# Side-chain swaps in an antibody against an Oceanobacillus SprT-like protein

The target is a SprT-like domain-containing protein from Oceanobacillus, possibly just one domain of it, and the binder is an antibody Fv.

Target sequence: MNQISDEELYQLVKQLSETFFNKSFHDKVRFNSRLRTTGGRYIPSKRLIEINPKYVLEFEKEELHGIIKHELIQSMT

Starting design: VH: QVQLVESGGGVVQPGGSLRLSCAASGFTFSDYSMHWVRQVPGKGLEWVAIIGRRRNRKYYADSVQGRFTISRDNSKKTLFLRMNSLRAEDTAVYYCAKDQLYINTMDYWGQGTLVTVSS VL: DIQMTQSPSTLSASVGDRVTITCRASQGIAFYLAWYQQKPGKAPKLLIYKASSLFSGVPSRFSGSGSGTEFTLTITSLQPEDFATYYCQQDFDLWTFGQGTKVEIK

Folding the sequences together gives this model.
């Protein structure tokens, strides 16, 4: 099973922020398996991006990257 | 055991067309993205195209965009590459490759089929 | 477009040697780096994915390291079957291969 770890997720989120938004990334990231119907969310009070691991397992790379970019935009506002 | 077998290569004149096929076995074909990669004899590898599990997700290298079309028939477990407006620089061995689900690397490759574009 | 540059282009080595091949990306690619081995007349074979993960059935003498823009493939004790051409490949944004490193017998 080709899963990525929380640390790999952080590296990916950081790289996407730098590449597509030209911004350093300093917020927190984790997988949250309790997310039911959403691919991810941003929690402003915790400065935390959470990603649904189901979307990593069942979706293609470009779909995961799209979810992360959406949450990065939320973290920037 | 994963097996990929390319066919349809041959000699064609510039401006011509050709369709390559890749027969797949030993895995659930519809669960995986599939690639075409080419290699000029004695040279390096060049990625050409990918088709996703959802057949409408297609990406191409700039060098072939607008000339090549990747497609798949999941019921026949077959990947295709239709090549139009062929140029001399398209001369290469064409490999099909299975994507490793999620971390997108090409874990299994076919033996290749040679396409020669010559005037 | 992300360019991948390998060094050296050619490497001469003896059985038992430790060899190191470097791959550099023109921009950050996180861990989206794979290494392939190719022998003449054969298709490439996957060795390493996610920069450092060993593919199933690959001998433990192969290892990968790096992240971001600089990556390394290491063979700790070169065997006769390891004389081949090695390619790195990024898949962070599209798919781009390095130019290859040919490992030849000395």
């Amino acid at each position: 099973m080709n899963q990525i770890s929380d640390e790999e997720l952080y590296q990916l989120v950081k790289q996407l922020s730098e590449t597509f938004f030209n911004k350093s990334f300093h917020d927190k990231v984790r997988f949250n398996s309790r997310l039911r119907t959403t691919g991810g969310r941003y929690i402003p009070s915790k400065r935390l991006i959470e990603i649904n691991p189901k979307y990593v397992l069942e979706f293609e790379k470009e779909e995961l990257h799209g979810i992360i970019k959406h949450e990065l935009i939320q973290s920037m506002t | 055991q994963v097996q990929l077998v390319e066919s349809g290569g041959g000699v064609v004149q510039p401006g011509g067309s050709l369709r390559l096929s890749c027969a797949a076995s030993g895995f659930t074909f519809s669960d995986y993205s599939m690639h075409w990669v080419r290699q000029v004899p004695g040279k390096g590898l060049e990625w050409v195209a990918i088709i996703g599990r959802r057949r409408n997700r297609k990406y191409y290298a700039d060098s072939v965009q607008g000339r090549f079309t990747i497609s798949r028939d999941n019921s026949k477990k077959t990947l295709f590459l239709r090549m139009n407006s062929l140029r001399a620089e398209d001369t290469a061995v064409y490999y099909c490759a299975k994507d490793q689900l999620y971390i997108n690397t090409m874990d299994y490759w076919g033996q290749g089929t040679l396409v020669t574009v010559s005037s | 477009d992300i360019q991948m540059t390998q060094s050296p282009s050619t490497l001469s080595a003896s059985v038992g040697d430790r060899v190191t091949i470097t791959c550099r990306a023109s921009q950050g690619i996180a861990f989206y780096l794979a290494w392939y081995q190719q022998k003449p007349g054969k298709a490439p074979k996957l060795l390493i994915y996610k920069a450092s993960s060993l593919f199933s059935g690959v001998p433990s003498r192969f290892s990968g390291s790096g992240s971001g823009t600089e990556f390394t493939l290491t063979i700790t004790s070169l065997q006769p079957e390891d004389f081949a051409t090695y390619y790195c490949q990024q898949d962070f944004d599209l798919w781009t291969f390095g130019q290859g490193t040919k490992v030849e017998i000395k």

Residues are numbered sequentially along each chain, not by an antibody convention. All structures and binding effects described here are inferred by computation, not observed in experiments.

The site has two sides. The light chain mainly meets the target's Ile4 and a helix bearing Glu8, Leu12, Gln15, Leu16 and Thr19. The heavy chain faces the target's Glu58–Glu60 loop and the helical residues around it, including Val56, Lys61, Glu62, Glu63 and Leu64. The starting design serves as the first best design so far.

## Trial 1: light-chain F92H

With F92H in CDR-L3, computed binding goes down. Light-chain Phe92 rests against the target's Gln15, Leu16, Thr19 and Phe20, whereas the histidine variant cannot be placed reliably. A smaller, more polar ring probably suits this partly hydrophobic surface less well.

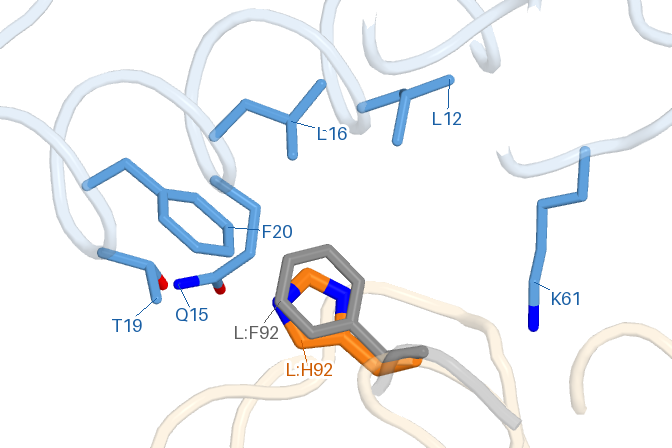
Light-chain F92H, overlaid on the earlier pose near target Leu16, Thr19 and Phe20, with the old side chain gray, the new one orange and target residues blue. Each close-up shows one of several predicted models, with close polar atoms joined by dashes; the text goes by what most predictions agree on, which may be fewer bonds.

## Trial 2: light-chain K50R

The CDR-L2 swap K50R ranks worse. Light-chain Lys50 forms a salt bridge with target Glu8 and a hydrogen bond to the backbone of target Gln3. Arginine keeps the charge but leaves the binding mode uncertain, so its broad, flat tip may not fit where lysine's compact amine does.

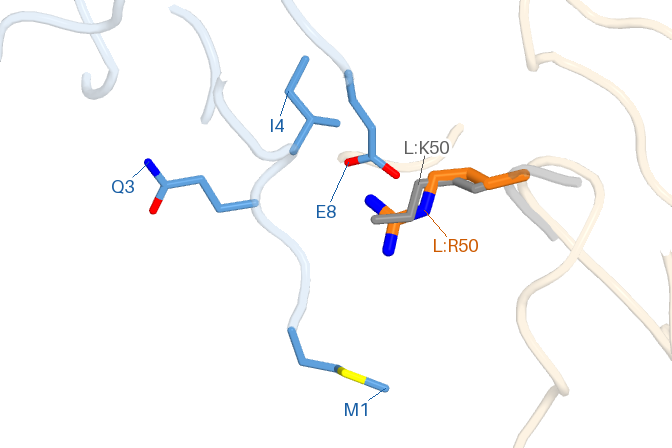
Light-chain K50R beside target Gln3, Ile4 and Glu8.

## Trial 3: heavy-chain Y102F

Y102F in CDR-H3 is predicted to boost binding. Heavy-chain Tyr102 touches the target's Val56, Lys61 and Leu64. Phenylalanine keeps Val56 and Leu64, gives up Lys61 and reaches Gln3 and Ile4. Losing the hydroxyl plausibly lets the ring settle among these mostly nonpolar neighbors. Although heavy-chain Ser33 loses its hydrogen bond to target Glu60, and heavy-chain Arg57 its close fit against that residue, this becomes the best design so far.

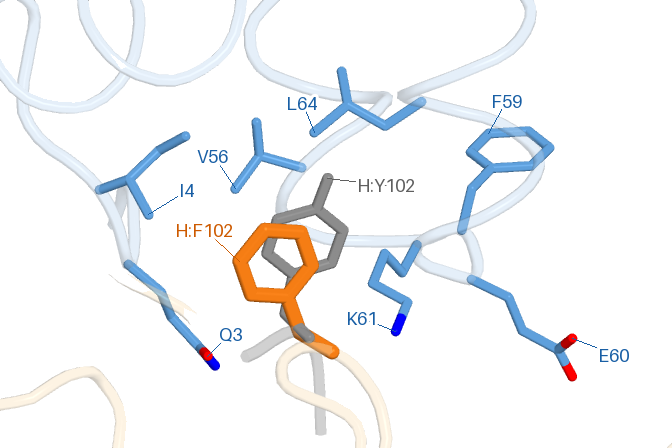
Heavy-chain Y102F among target Ile4, Val56, Lys61 and Leu64.

## Trial 4: light-chain S53T

S53T in CDR-L2 leaves predicted affinity about the same. Neither serine nor threonine makes lasting contact with the target. Contacts shift elsewhere, with heavy-chain Arg57 trading target Glu60 and Glu62 for Glu63, but bring no net benefit. The swap is not kept.

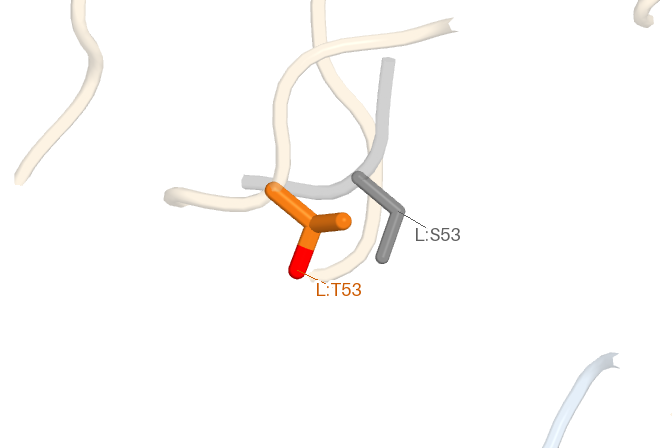
Light-chain S53T, with no target residue close enough to draw.

## Trial 5: light-chain F92I

The modelled interface deteriorates sharply with F92I. The contacts of light-chain Phe92 along the target helix, from Gln15 to Phe20, give way to an unresolved arrangement. Hydrophobicity alone seems insufficient, since branched isoleucine lacks the ring's reach and flat face.

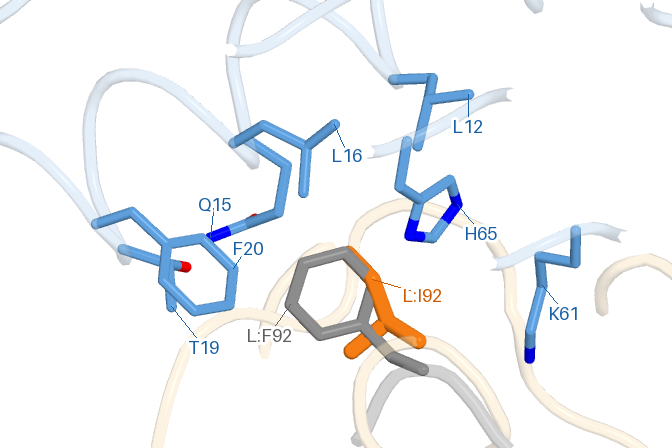
Light-chain F92I near target Gln15, Leu16, Thr19 and Phe20.

## Trial 6: light-chain F31G

Computed binding goes down steeply with F31G in CDR-L1. Light-chain Phe31 lies against the target's Ile4 and Glu8, and with glycine no dependable pose emerges. Removing the side chain presumably empties that space and may also loosen the loop.

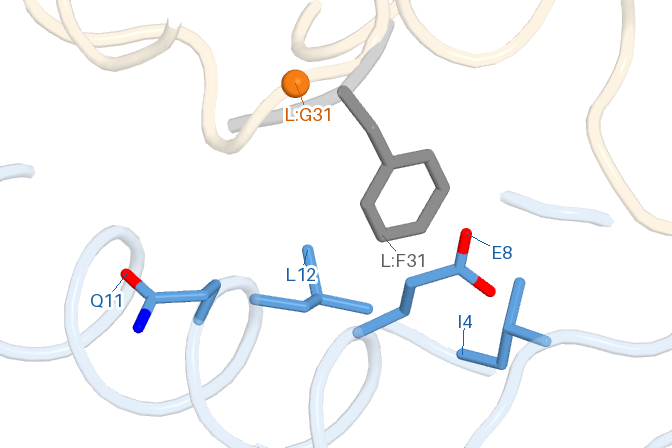
Light-chain F31G near target Ile4, Glu8 and Leu12.

## Trial 7: light-chain F31L

The swap F31L ranks far worse. Leucine offers nonpolar bulk in place of the ring that meets target Ile4 and Glu8, yet the complex is poorly defined. Together with the glycine result, this suggests that the position needs phenylalanine's size and flat shape.

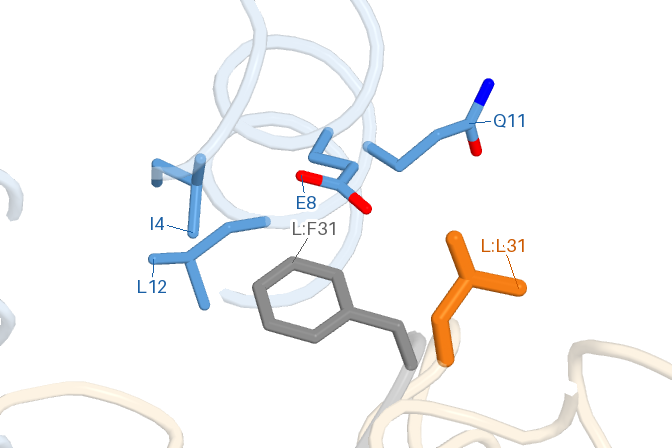
Light-chain F31L near target Ile4, Glu8 and Leu12.

## Trial 8: light-chain F92R

Predicted affinity decreases greatly with F92R. Arginine would bring a charge to the surface that light-chain Phe92 covers, including target Leu16 and Phe20, and the variant finds no convincing placement. Histidine, isoleucine and arginine all fall short, pointing to a preference for a large nonpolar ring.

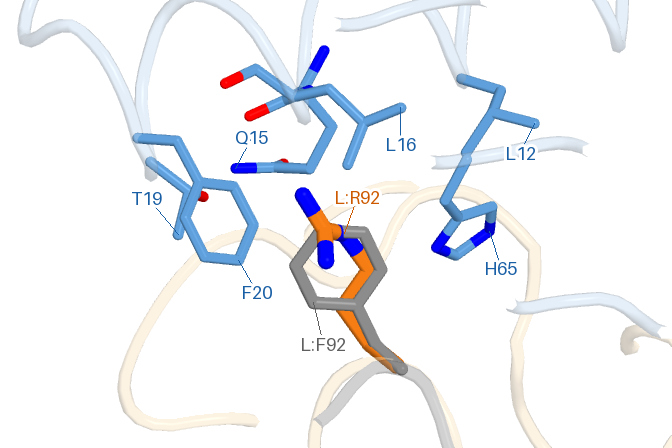
Light-chain F92R, overlaid on the earlier pose near target Leu16, Thr19 and Phe20.

## Trial 9: light-chain G28T

G28T in CDR-L1 is predicted to diminish binding substantially. Light-chain Gly28 hydrogen-bonds to target Gln15 through its backbone, while the threonine variant's position on the target is unclear. A side chain may crowd the helix or disfavor a loop shape that glycine readily adopts.

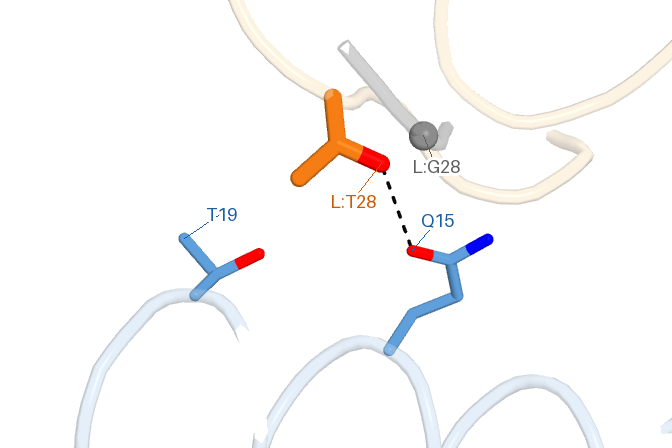
Light-chain G28T beside target Gln15 and Thr19.

## Trial 10: heavy-chain S33F

With S33F in CDR-H1, the modelled interface deteriorates. Heavy-chain Ser33 now only grazes target Glu60, and phenylalanine yields no trustworthy geometry. A bulky nonpolar ring is probably hard to accommodate beside this carboxylate.

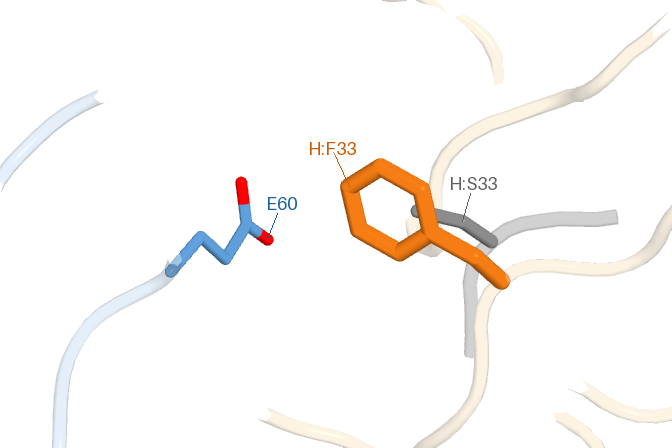
Heavy-chain S33F beside target Glu60.

## Trial 11: light-chain A30W

Computed binding goes down markedly when CDR-L1 carries A30W. Light-chain Ala30 sits against target Gln15, but with tryptophan the antibody has no well-defined seat. The helix likely passes too close to admit so large a side chain.

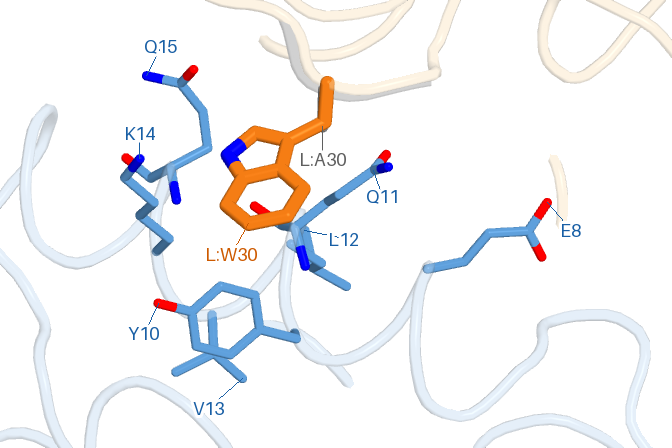
Light-chain A30W, overlaid on the earlier pose near target Gln11, Leu12 and Gln15.

## Trial 12: heavy-chain G52R

Predicted affinity increases greatly with G52R in CDR-H2. Heavy-chain Gly52 has no steady contact with the target, whereas arginine lies along target Glu60 and forms salt bridges with Glu60 and Glu62. Pairing with these acids appears to outweigh the nearby positive charge of target Lys61.

The surroundings adjust too. Heavy-chain Arg57 moves from those glutamates to target Glu63, heavy-chain Arg54 settles against Glu60, and light-chain Gly28 loses its hydrogen bond to target Gln15. Carrying both Y102F and G52R, this is now the best design so far.

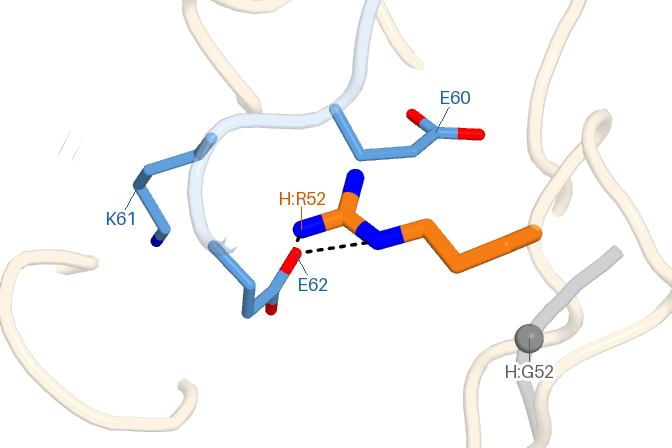
Heavy-chain G52R beside target Glu60, Lys61 and Glu62.

## Trial 13: heavy-chain Y32N

Y32N in CDR-H1 ranks about level with the best design so far. Neither tyrosine nor asparagine consistently reaches the target, which may explain why losing this ring matters little. Heavy-chain Tyr32 stays.

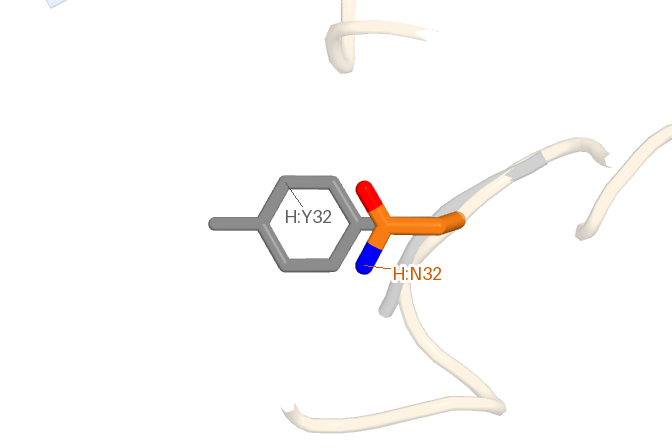
Heavy-chain Y32N, with no target residue within drawing range.

## Trial 14: light-chain Y32I

In CDR-L1, Y32I is predicted to diminish binding. Light-chain Tyr32 spans both sides of the site, contacting target Leu12, Lys61 and His65 and hydrogen-bonding to His65. Isoleucine, shorter and without a hydroxyl, merely brushes Leu12. New contacts from light-chain Ala30, Phe92 and Trp95 apparently fail to compensate, and heavy-chain Asn104 and light-chain Phe31 lose touch with target Lys61 and Leu12, respectively.

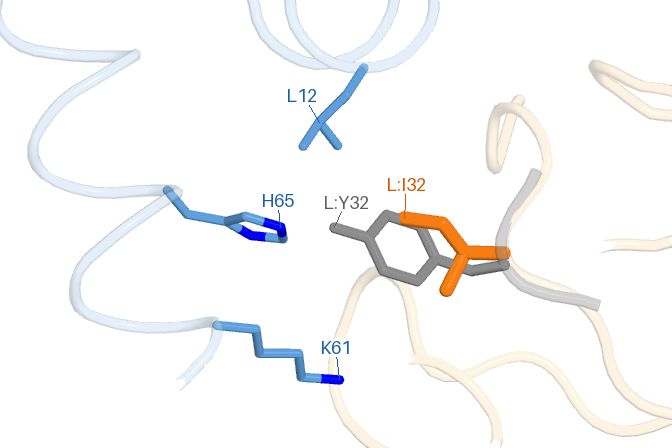
Light-chain Y32I among target Leu12, Lys61 and His65.

## Trial 15: light-chain G28D

The swap G28D ranks far worse. Light-chain Gly28 by now only skims target Gln15 and Thr19. Aspartate presses against Gln15 and restores the backbone hydrogen bond, but it brings negative charge near target Glu18, and heavy-chain Arg54 loses its snug fit against target Glu60. Repulsion may contribute, although neutral threonine also fares badly, so the shared cause is more likely the loss of glycine's small size or flexibility.

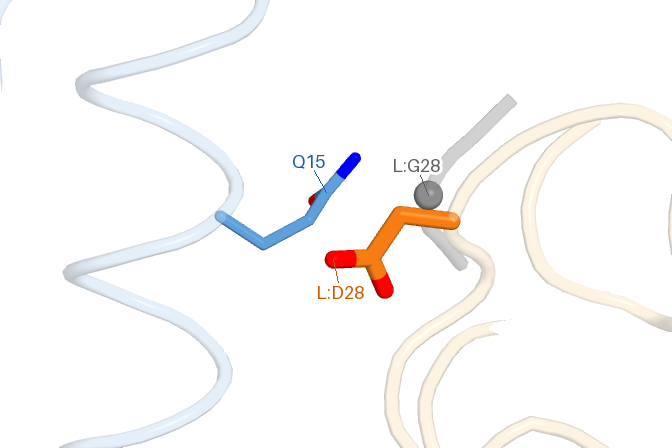
Light-chain G28D beside target Gln15.

## Trial 16: heavy-chain R52E

Under R52E, the modelled interface deteriorates severely. Glutamate still touches target Glu60, but like charges now face each other, and the salt bridges of heavy-chain Arg52 to Glu60 and Glu62 are gone. Heavy-chain Arg54 also loses its salt bridge to target Glu63, and scattered gains elsewhere do not offset the damage. Arginine outranks both glycine and glutamate, which suggests that this position rewards positive charge.

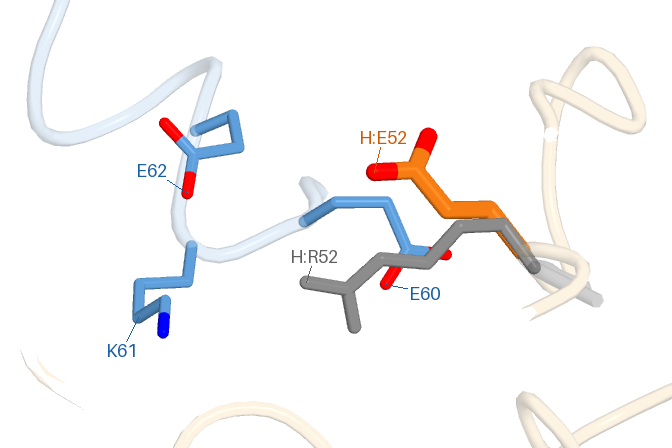
Heavy-chain R52E beside target Glu60, Lys61 and Glu62.

## Trial 17: heavy-chain I103L

Computed binding is essentially unchanged by I103L in CDR-H3. Isoleucine and leucine each make only glancing contact with target Ile4, so their different branching probably matters little. The swap is not carried forward.

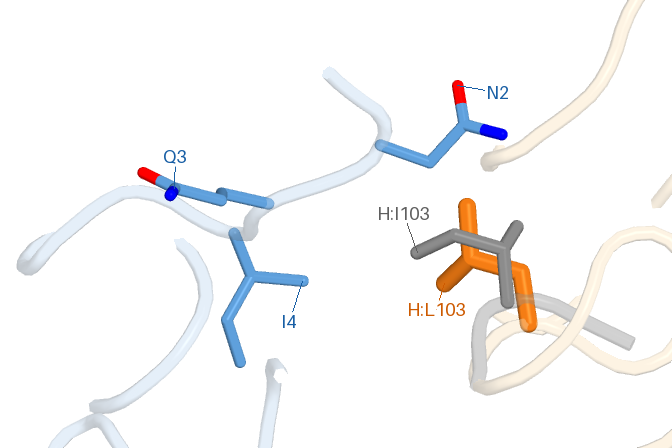
Heavy-chain I103L near target Asn2, Gln3 and Ile4.

## The final design

The best design overall comes from trial 12 and carries heavy-chain G52R and Y102F. It ranks far better than the start, though its interface is predicted with only moderate confidence.

Final design: VH: QVQLVESGGGVVQPGGSLRLSCAASGFTFSDYSMHWVRQVPGKGLEWVAIIRRRRNRKYYADSVQGRFTISRDNSKKTLFLRMNSLRAEDTAVYYCAKDQLFINTMDYWGQGTLVTVSS VL: DIQMTQSPSTLSASVGDRVTITCRASQGIAFYLAWYQQKPGKAPKLLIYKASSLFSGVPSRFSGSGSGTEFTLTITSLQPEDFATYYCQQDFDLWTFGQGTKVEIK

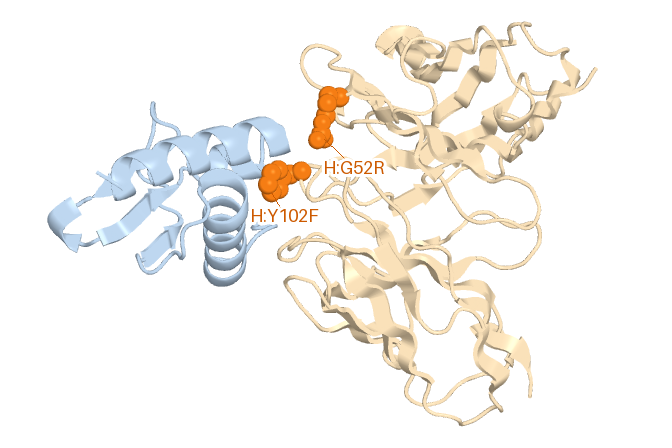
The final complex, with the target pale blue, the binder pale orange and the side chains that differ from the start as orange spheres.

## What this target wants from a binder

At the target's Glu60, Glu62 and Glu63, the predictions favor positive charge, supplied by heavy-chain Arg52 alongside Arg54 and Arg57. Beside the target's Ile4, Val56 and Leu64, they favor phenylalanine over tyrosine at heavy-chain position 102.

On the light chain, they favor aromatic side chains: Phe31 against target Ile4, Glu8 and Leu12, Phe92 against Gln15, Leu16 and Thr19, and Tyr32 reaching Lys61 and hydrogen-bonding to His65. Light-chain Lys50 is preferred to arginine opposite target Glu8, and light-chain Gly28 and Ala30 appear best left small beside target Gln15.

The predictions argue against an acid at heavy-chain position 52, a bulky ring at heavy-chain position 33 or light-chain position 30, and aliphatic substitutes for the light chain's interface rings. The swaps tried at the margins, at light-chain position 53 and heavy-chain positions 32 and 103, make little computed difference.